Minibinder mutations against a Streptomyces carrier domain

A leucine near the start of a helix offers a hydrophobic foothold on this target, a carrier domain-containing protein from Streptomyces. Its partner here is a minibinder of 93 residues. Every structure and binding effect below is predicted by computer, and none is measured in a laboratory.

Target sequence: MYEELKEILVDELQVRAEDVAPTAGREEVGLDSLAAVELAALLSGRYGVRIHDYEVLEADTVADVAELLAERRAPASDRAPGTPAAPAPGVS

Starting binder: GPLPILSNAEYVEVLRELRTFLRSDPGDSPEGRAAREAFAAALRARFGVRVRLPEELPDPDVDIEIEFRTPAYGETVLRWDRRGVLFVAEYNQ

Predicted structure:
Amino acid sequence: MYEELKEILVDELQVRAEDVAPTAGREEVGLDSLAAVELAALLSGRYGVRIHDYEVLEADTVADVAELLAERRAPASDRAPGTPAAPAPGVS
Amino acid sequence: GPLPILSNAEYVEVLRELRTFLRSDPGDSPEGRAAREAFAAALRARFGVRVRLPEELPDPDVDIEIEFRTPAYGETVLRWDRRGVLFVAEYNQ
Repeated sequence: MYEELKEILVDELQVRAEDVAPTAGREEVGLDSLAAVELAALLSGRYGVRIHDYEVLEADTVADVAELLAERRAPASDRAPGTPAAPAPGVS
Repeated sequence: GPLPILSNAEYVEVLRELRTFLRSDPGDSPEGRAAREAFAAALRARFGVRVRLPEELPDPDVDIEIEFRTPAYGETVLRWDRRGVLFVAEYNQ
């Protein structure tokens, strides 16, 4: 998932390729609240999964976002049903 | 209501247009206000979405509100506030 996520960051969100690394944080790739909403929509549409902006914002690194994406693509029986309670969705 | 249902691709396009507009930093001058009005008109024309500007909104801290529907939700509302934060609210179909 990481290499696919990197392509989306570079191609769709115009992040510099040299700024993208597995350990890069949100600040290093420019993921503010608007970019997070945009990325969540891109990933949800590309992979047919449900990813919310607040889940992207809660991730510490690019690798963590890739892990989230991989988890959401996994068969439902393998997912943890108790996904941590997010902050209220209307606050983002 | 008469709100359009946006495809995911259209939703991404609205977000991209919003990002591009906000990065132009229009400000609060008469020129900045006119730029916001032109942007709102362009979004309405291209996507049919409901756009509200500060004079139409109860919260004085919200600079722009964009409202539409998606296949997953009966209503999605984007609110950009003066602090530079985008809030997203999604309501039942």

That leucine is target L34, which shares a mostly nonpolar surface with V37, A41 and L42, close to the acidic E12 and E38. The binder meets this site with its first helix and fourth strand. All mutations are in the binder, and each mutant is built on and compared with the working design, the best one so far.

1. For predicted binding, is L15F/R16S/R19N an upgrade or a downgrade? A large downgrade. In the working design, L15 rests against target V37 and E38, while R16 and R19 form salt bridges with target E12 and E38, respectively. The mutant cannot be placed reliably, perhaps because it crowds the interface with a ring while giving up both positive charges.

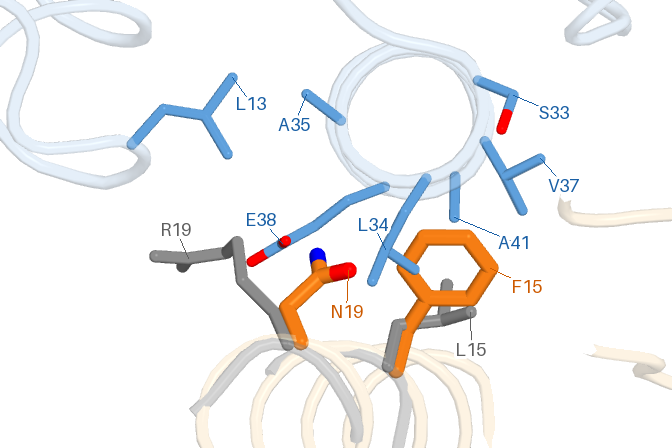
R19N and L15F overlaid on the earlier pose near target L34, V37 and E38, with old side chains gray, new ones orange and target residues blue. The close-ups each come from a single predicted structure, whose polar contacts are dashed; only those that persist from model to model count as bonds in the text.

2. Good or bad for predicted binding: R19S/L86E/F87N? Bad. S19 still touches target L34 but loses the bridge to E38. L86 had a backbone hydrogen bond to target S33 and lay against S33, L34 and V37, whereas E86 only grazes V37 and D53. The binder moves and N87 gains a backbone hydrogen bond to target D53, but the new contacts apparently do not repay the losses.

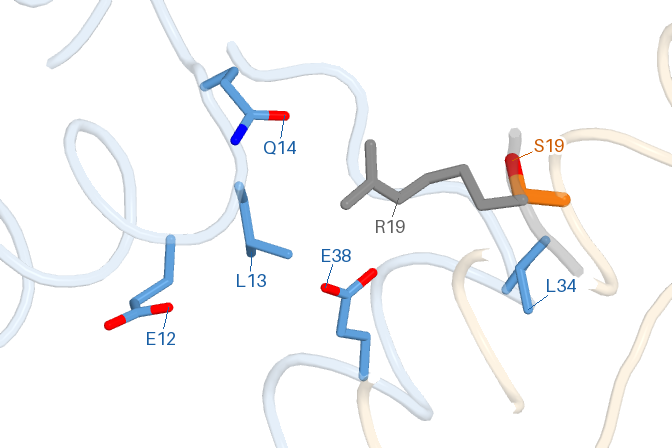
R19S beside target E12, L34 and E38.

3. Does L15R/L18V/R19K improve complementarity with the target? No, predicted binding worsens sharply. No dependable arrangement emerges. A charge replaces the leucine lying against target V37, and shorter side chains replace L18 and R19, which both touched target L34. Any of these could be responsible.

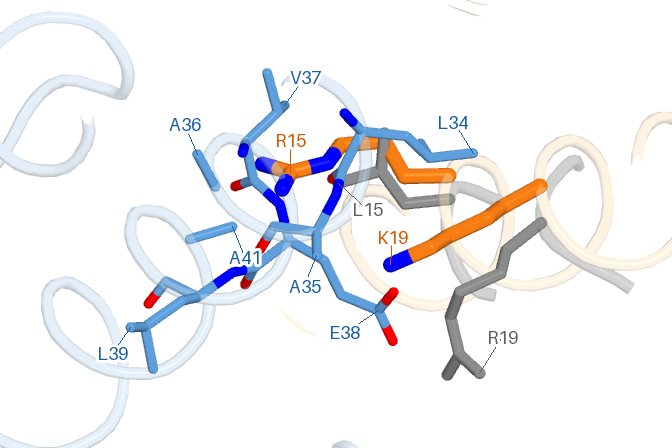
L15R and R19K overlaid on the earlier pose near target L34, V37 and E38.

4. Is L18R/L22I/L86I predicted to weaken or strengthen the association? To weaken it. I22 meets target L34 more fully than L22 did, but R18 only brushes the residue that L18 sat against, and I86 loses its predecessor's contacts. The binder resettles, with its Y73 hydrogen-bonding to target S44 and I51. Arginine may be a poor partner for the nonpolar L34, though its effect is not isolated.

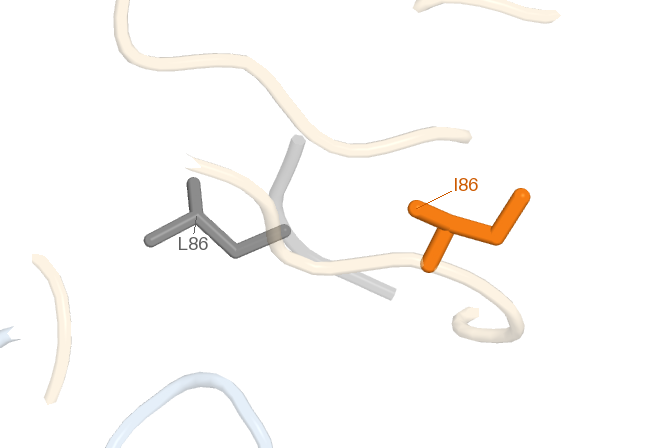
L86I, with the old binder overlaid on the new pose and no target residue close enough to draw.

5. Is R16K/L18W a predicted upgrade or downgrade? A steep downgrade. W18 keeps the contact with target L34, but K16 merely skims target E12 and E38, losing the salt bridge to E12. Lysine keeps the charge yet lacks arginine's reach and broad hydrogen-bonding tip, which may matter here.

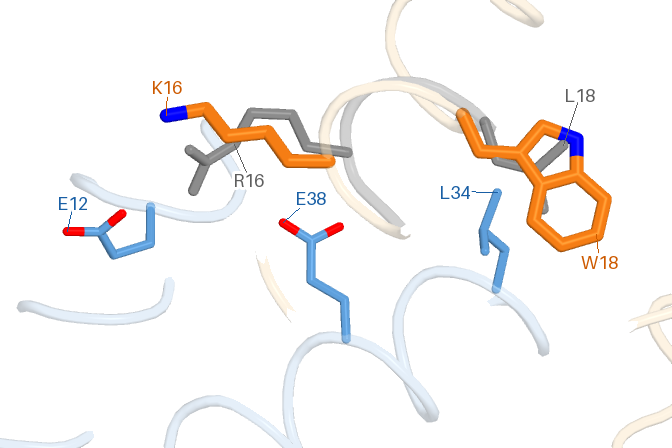
R16K and L18W beside target E12, L34 and E38.

6. Good or bad for modelled binding: Y11F/L15Y? Very bad. Y11 normally lies against target A41, and L15 against V37 and E38, but this mutant has no trustworthy placement. Position 15 may lack room for a ring, although the missing hydroxyl at 11 could also count.

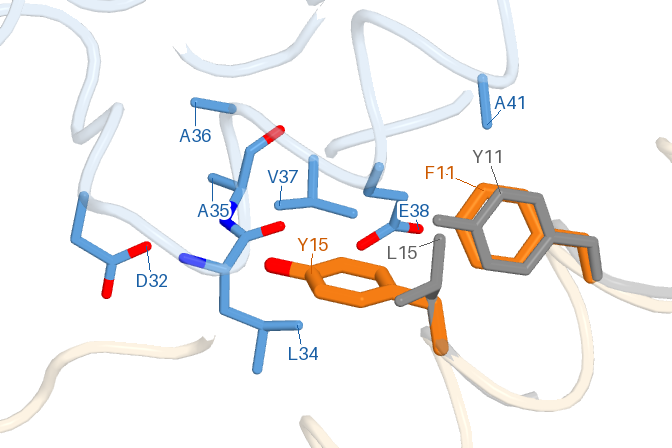
L15Y and Y11F overlaid on the earlier pose near target V37, E38 and A41.

7. Does N8L/R16K make a better match for the target? No, predicted binding is much worse. This time K16 keeps the bridge to target E12. L8 lies against target A41 and G45 but cannot make asparagine's hydrogen bond to the A41 backbone. That bond may be worth more than the added nonpolar contact, though lysine may also carry a cost.

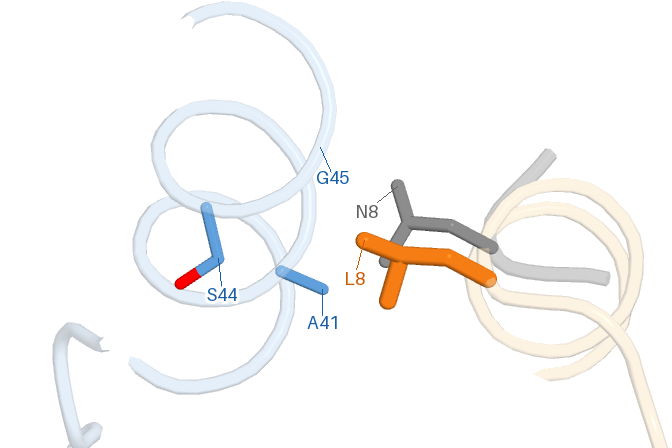
N8L beside target A41, S44 and G45.

8. Does E67A/F68L/L86M weaken or strengthen the modelled association? It strengthens it, and this mutant becomes the working design. Positions 67 and 68 make no lasting target contact before or after, and M86 gives up L86's hold on target S33, L34 and V37. The binder shifts, and its Y73 hydrogen-bonds to target S44 and the backbones of A40 and I51. The gain may come from this new seating, but similar Y73 bonds did not rescue mutant 4, and no single mutation can be credited.

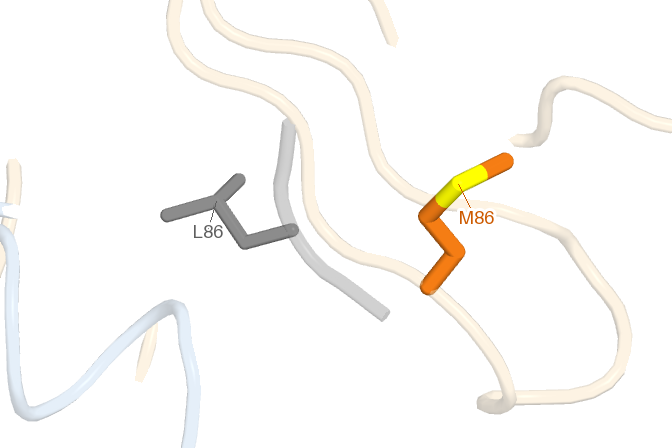
L86M, with the old binder overlaid on the new pose and no target residue near enough to show.

9. Does N8E/A89R come out as an upgrade or a downgrade in predicted binding? A major downgrade. E8 loses the hydrogen bond to target A41 and hardly meets A41 or G45, which is understandable because a carboxylate has no hydrogen to donate to a backbone carbonyl. R89 loses alanine's faint contact with target V37 and D53, and binder Y91 loses its hydrogen bond to D53.

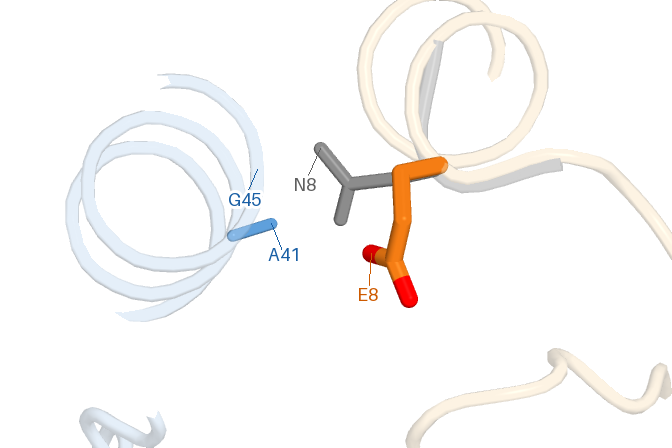
N8E beside target A41 and G45.

10. Is R16E/A89G good or bad for computed binding? Very bad. A salt bridge gives way to a negative charge close to target E12 and E38, so repulsion is a likely cause. G89 makes no lasting contact, and binder Y91 again loses its bond to target D53, suggesting that A89 helps position this strand.

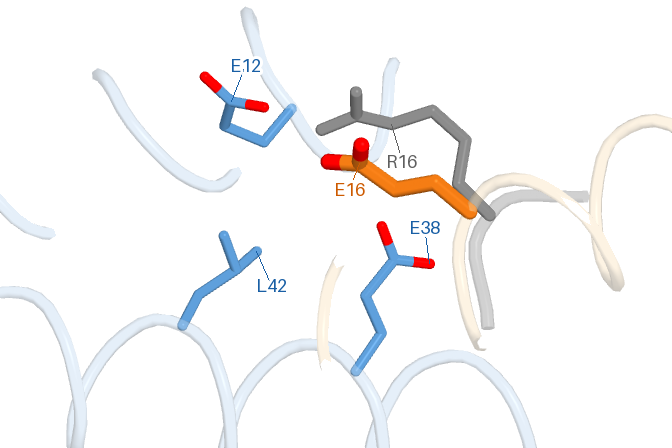
R16E beside target E12, E38 and L42.

11. Does Y11D/A89V improve the fit at the interface? No, predicted binding falls steeply, and the binder's position becomes uncertain. Aspartate puts a small, charged group where a ring covered target A41, probably a poor trade on a nonpolar surface. Valine also adds bulk near target V37.

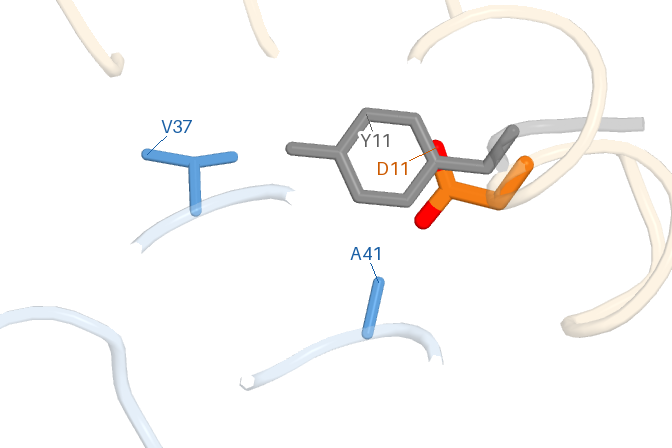
Y11D beside target V37 and A41.

12. Is Y11T/R16K/R19M expected to weaken or strengthen binding? To weaken it greatly, leaving no credible complex. In the working design, R19 bridges to target E38, hydrogen-bonds to Q14 and the E12 backbone, and lies along L13 and L34. Methionine could mimic only the nonpolar part. The ring against target A41 and the arginine facing E12 go too, so the cause may be shared.

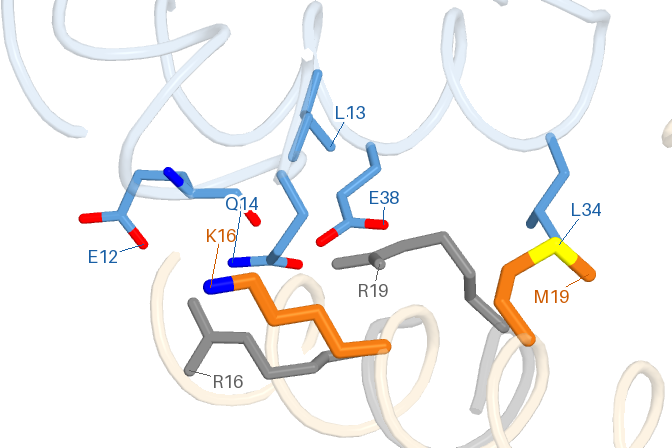
R19M and R16K overlaid on the earlier pose near target E12, Q14, L34 and E38.

13. Upgrade or downgrade for predicted binding: L15M/R19Y/L22E? A large downgrade, with no reliable placement. Tyrosine cannot replace R19's bridge to target E38, and E22 brings a charge to a position that grazed target L34. These seem likelier causes than the mild change to methionine beside target V37, but the effects cannot be separated.

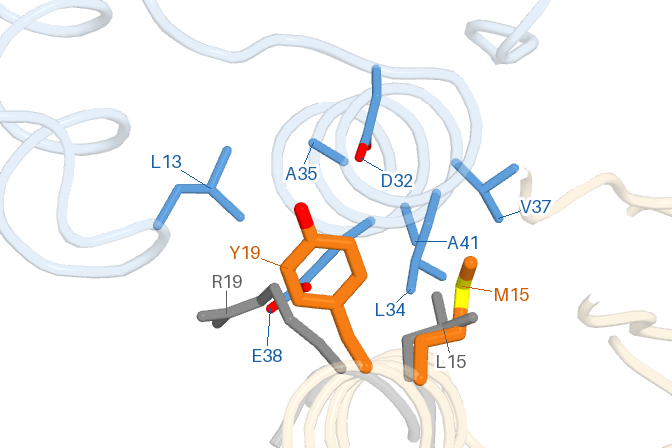
R19Y and L15M overlaid on the earlier pose near target L13, L34, V37 and E38.

14. Good or bad for predicted binding: Y11I/V12L? Very bad. Y11 and V12 together cover target A41, with V12 also reaching L42. Both replacements are hydrophobic, yet no convincing complex forms, which suggests that shape matters here as well as greasiness.

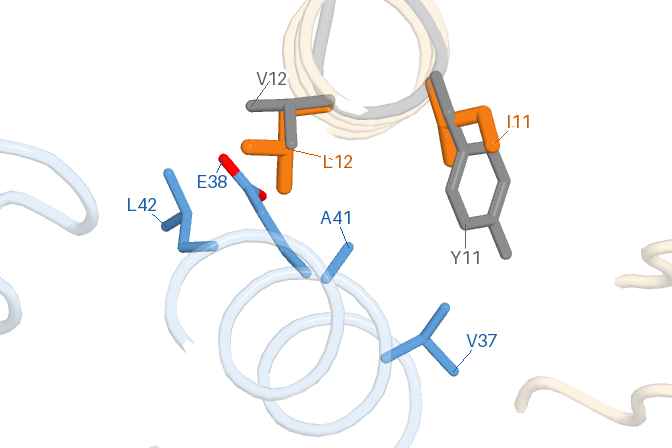
V12L and Y11I overlaid on the earlier pose near target A41 and L42.

15. Does N8W/L15K/R19Y improve complementarity? No, modelled binding is far poorer, and the binder cannot be located with confidence. A bulky ring replaces the small amide bonded to target A41, a charge replaces the leucine against V37, and the bridging partner of target E38 disappears. Each is a plausible liability.

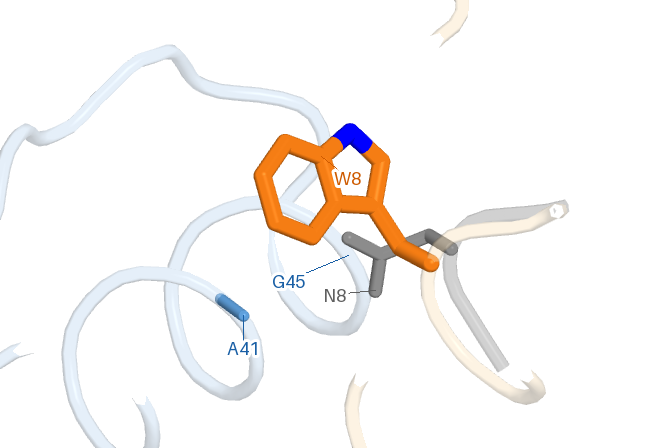
N8W overlaid on the earlier pose near target A41 and G45.

16. Does Y11F/L15F/Y91K weaken or strengthen the predicted association? It weakens it severely, leaving the arrangement in doubt. Y91 lay against target D53 and Y54 and hydrogen-bonded to D53. Lysine might pair with that aspartate but offers no flat ring. As in mutant 6, position 11 also loses its hydroxyl and position 15 turns aromatic, which could be enough to explain the result.

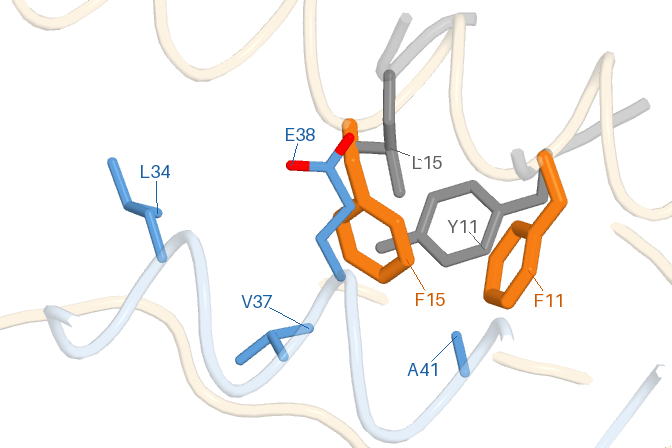
L15F and Y11F beside target L34, V37, E38 and A41.

17. For predicted binding, is D81F/V85G an upgrade or a downgrade? An upgrade, and it becomes the working design. Neither position, in the third and fourth strands respectively, has a lasting target contact before or after. The contacts do not explain the gain, although an effect on the binder's own sheet is possible.

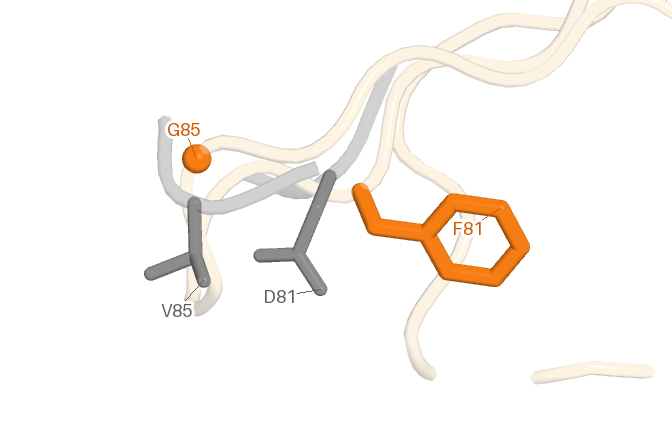
V85G and D81F, with no target residue close enough to draw.

18. Good or bad for modelled binding: L15F/L18I/Y91Q? Very bad, with no dependable pose. L18 only grazed target L34, so its replacement may matter least. Likelier causes are the ring facing target V37 and E38, and the loss of the tyrosine that lay along target H52, D53 and Y54.

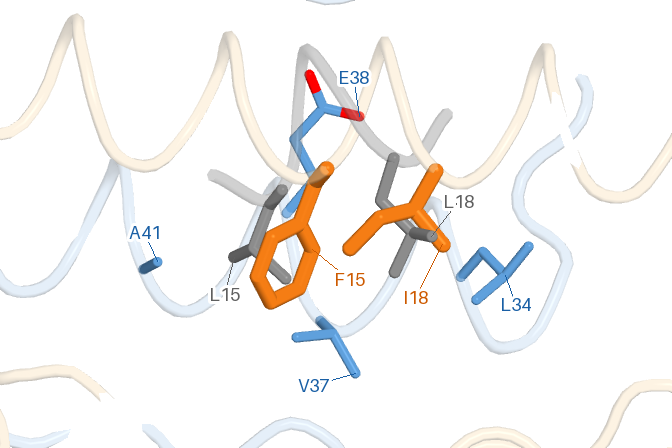
L15F and L18I beside target L34, V37, E38 and A41.

The best design overall is mutant 17, which carries E67A/F68L/D81F/V85G/L86M. Its predicted binding is far better than that of the starting binder, and its interface is modelled with confidence.

Final binder: GPLPILSNAEYVEVLRELRTFLRSDPGDSPEGRAAREAFAAALRARFGVRVRLPEELPDPDVDIEIALRTPAYGETVLRWFRRGGMFVAEYNQ

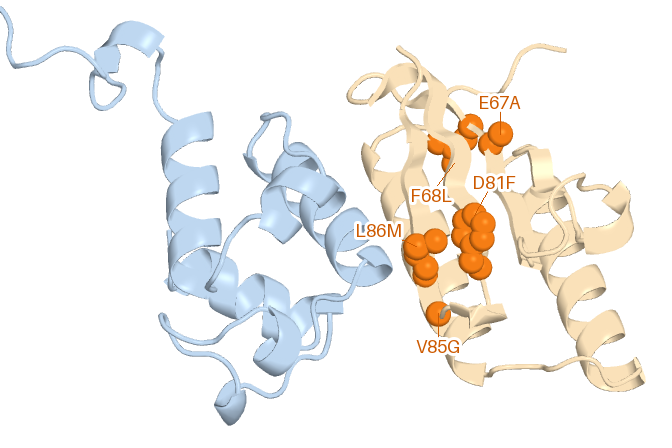
The whole final complex, with the target pale blue, the binder pale orange and side chains that differ from the start shown as orange spheres.

What does this target want from a binder? The predictions favor keeping the first helix as it is, although no mutation was tested alone. Binder N8 supplies a small hydrogen-bond donor for the backbone of target A41. The ring of Y11 and the compact, nonpolar V12 and L15 cover target V37, A41 and L42. R16 and R19 supply long, positive side chains for target E12 and E38.

On the sheet, the predictions favor tyrosines that both cover the surface and hydrogen-bond: Y73 for target A40, S44 and R50 through H52, and Y91 for target H52 through Y54. The small A89 sits against target V37. F87 now has the backbone bond to target S33 and the contacts with S33, L34 and V37 that L86 had at the start.

The predictions argue against a negative charge at binder position 16, shorter or neutral substitutes for either arginine, rings or charges at 15, and replacing N8, Y11, A89 or Y91. They favor exploring strand positions instead, since both gains come from mutants whose new side chains make no lasting contact with the target.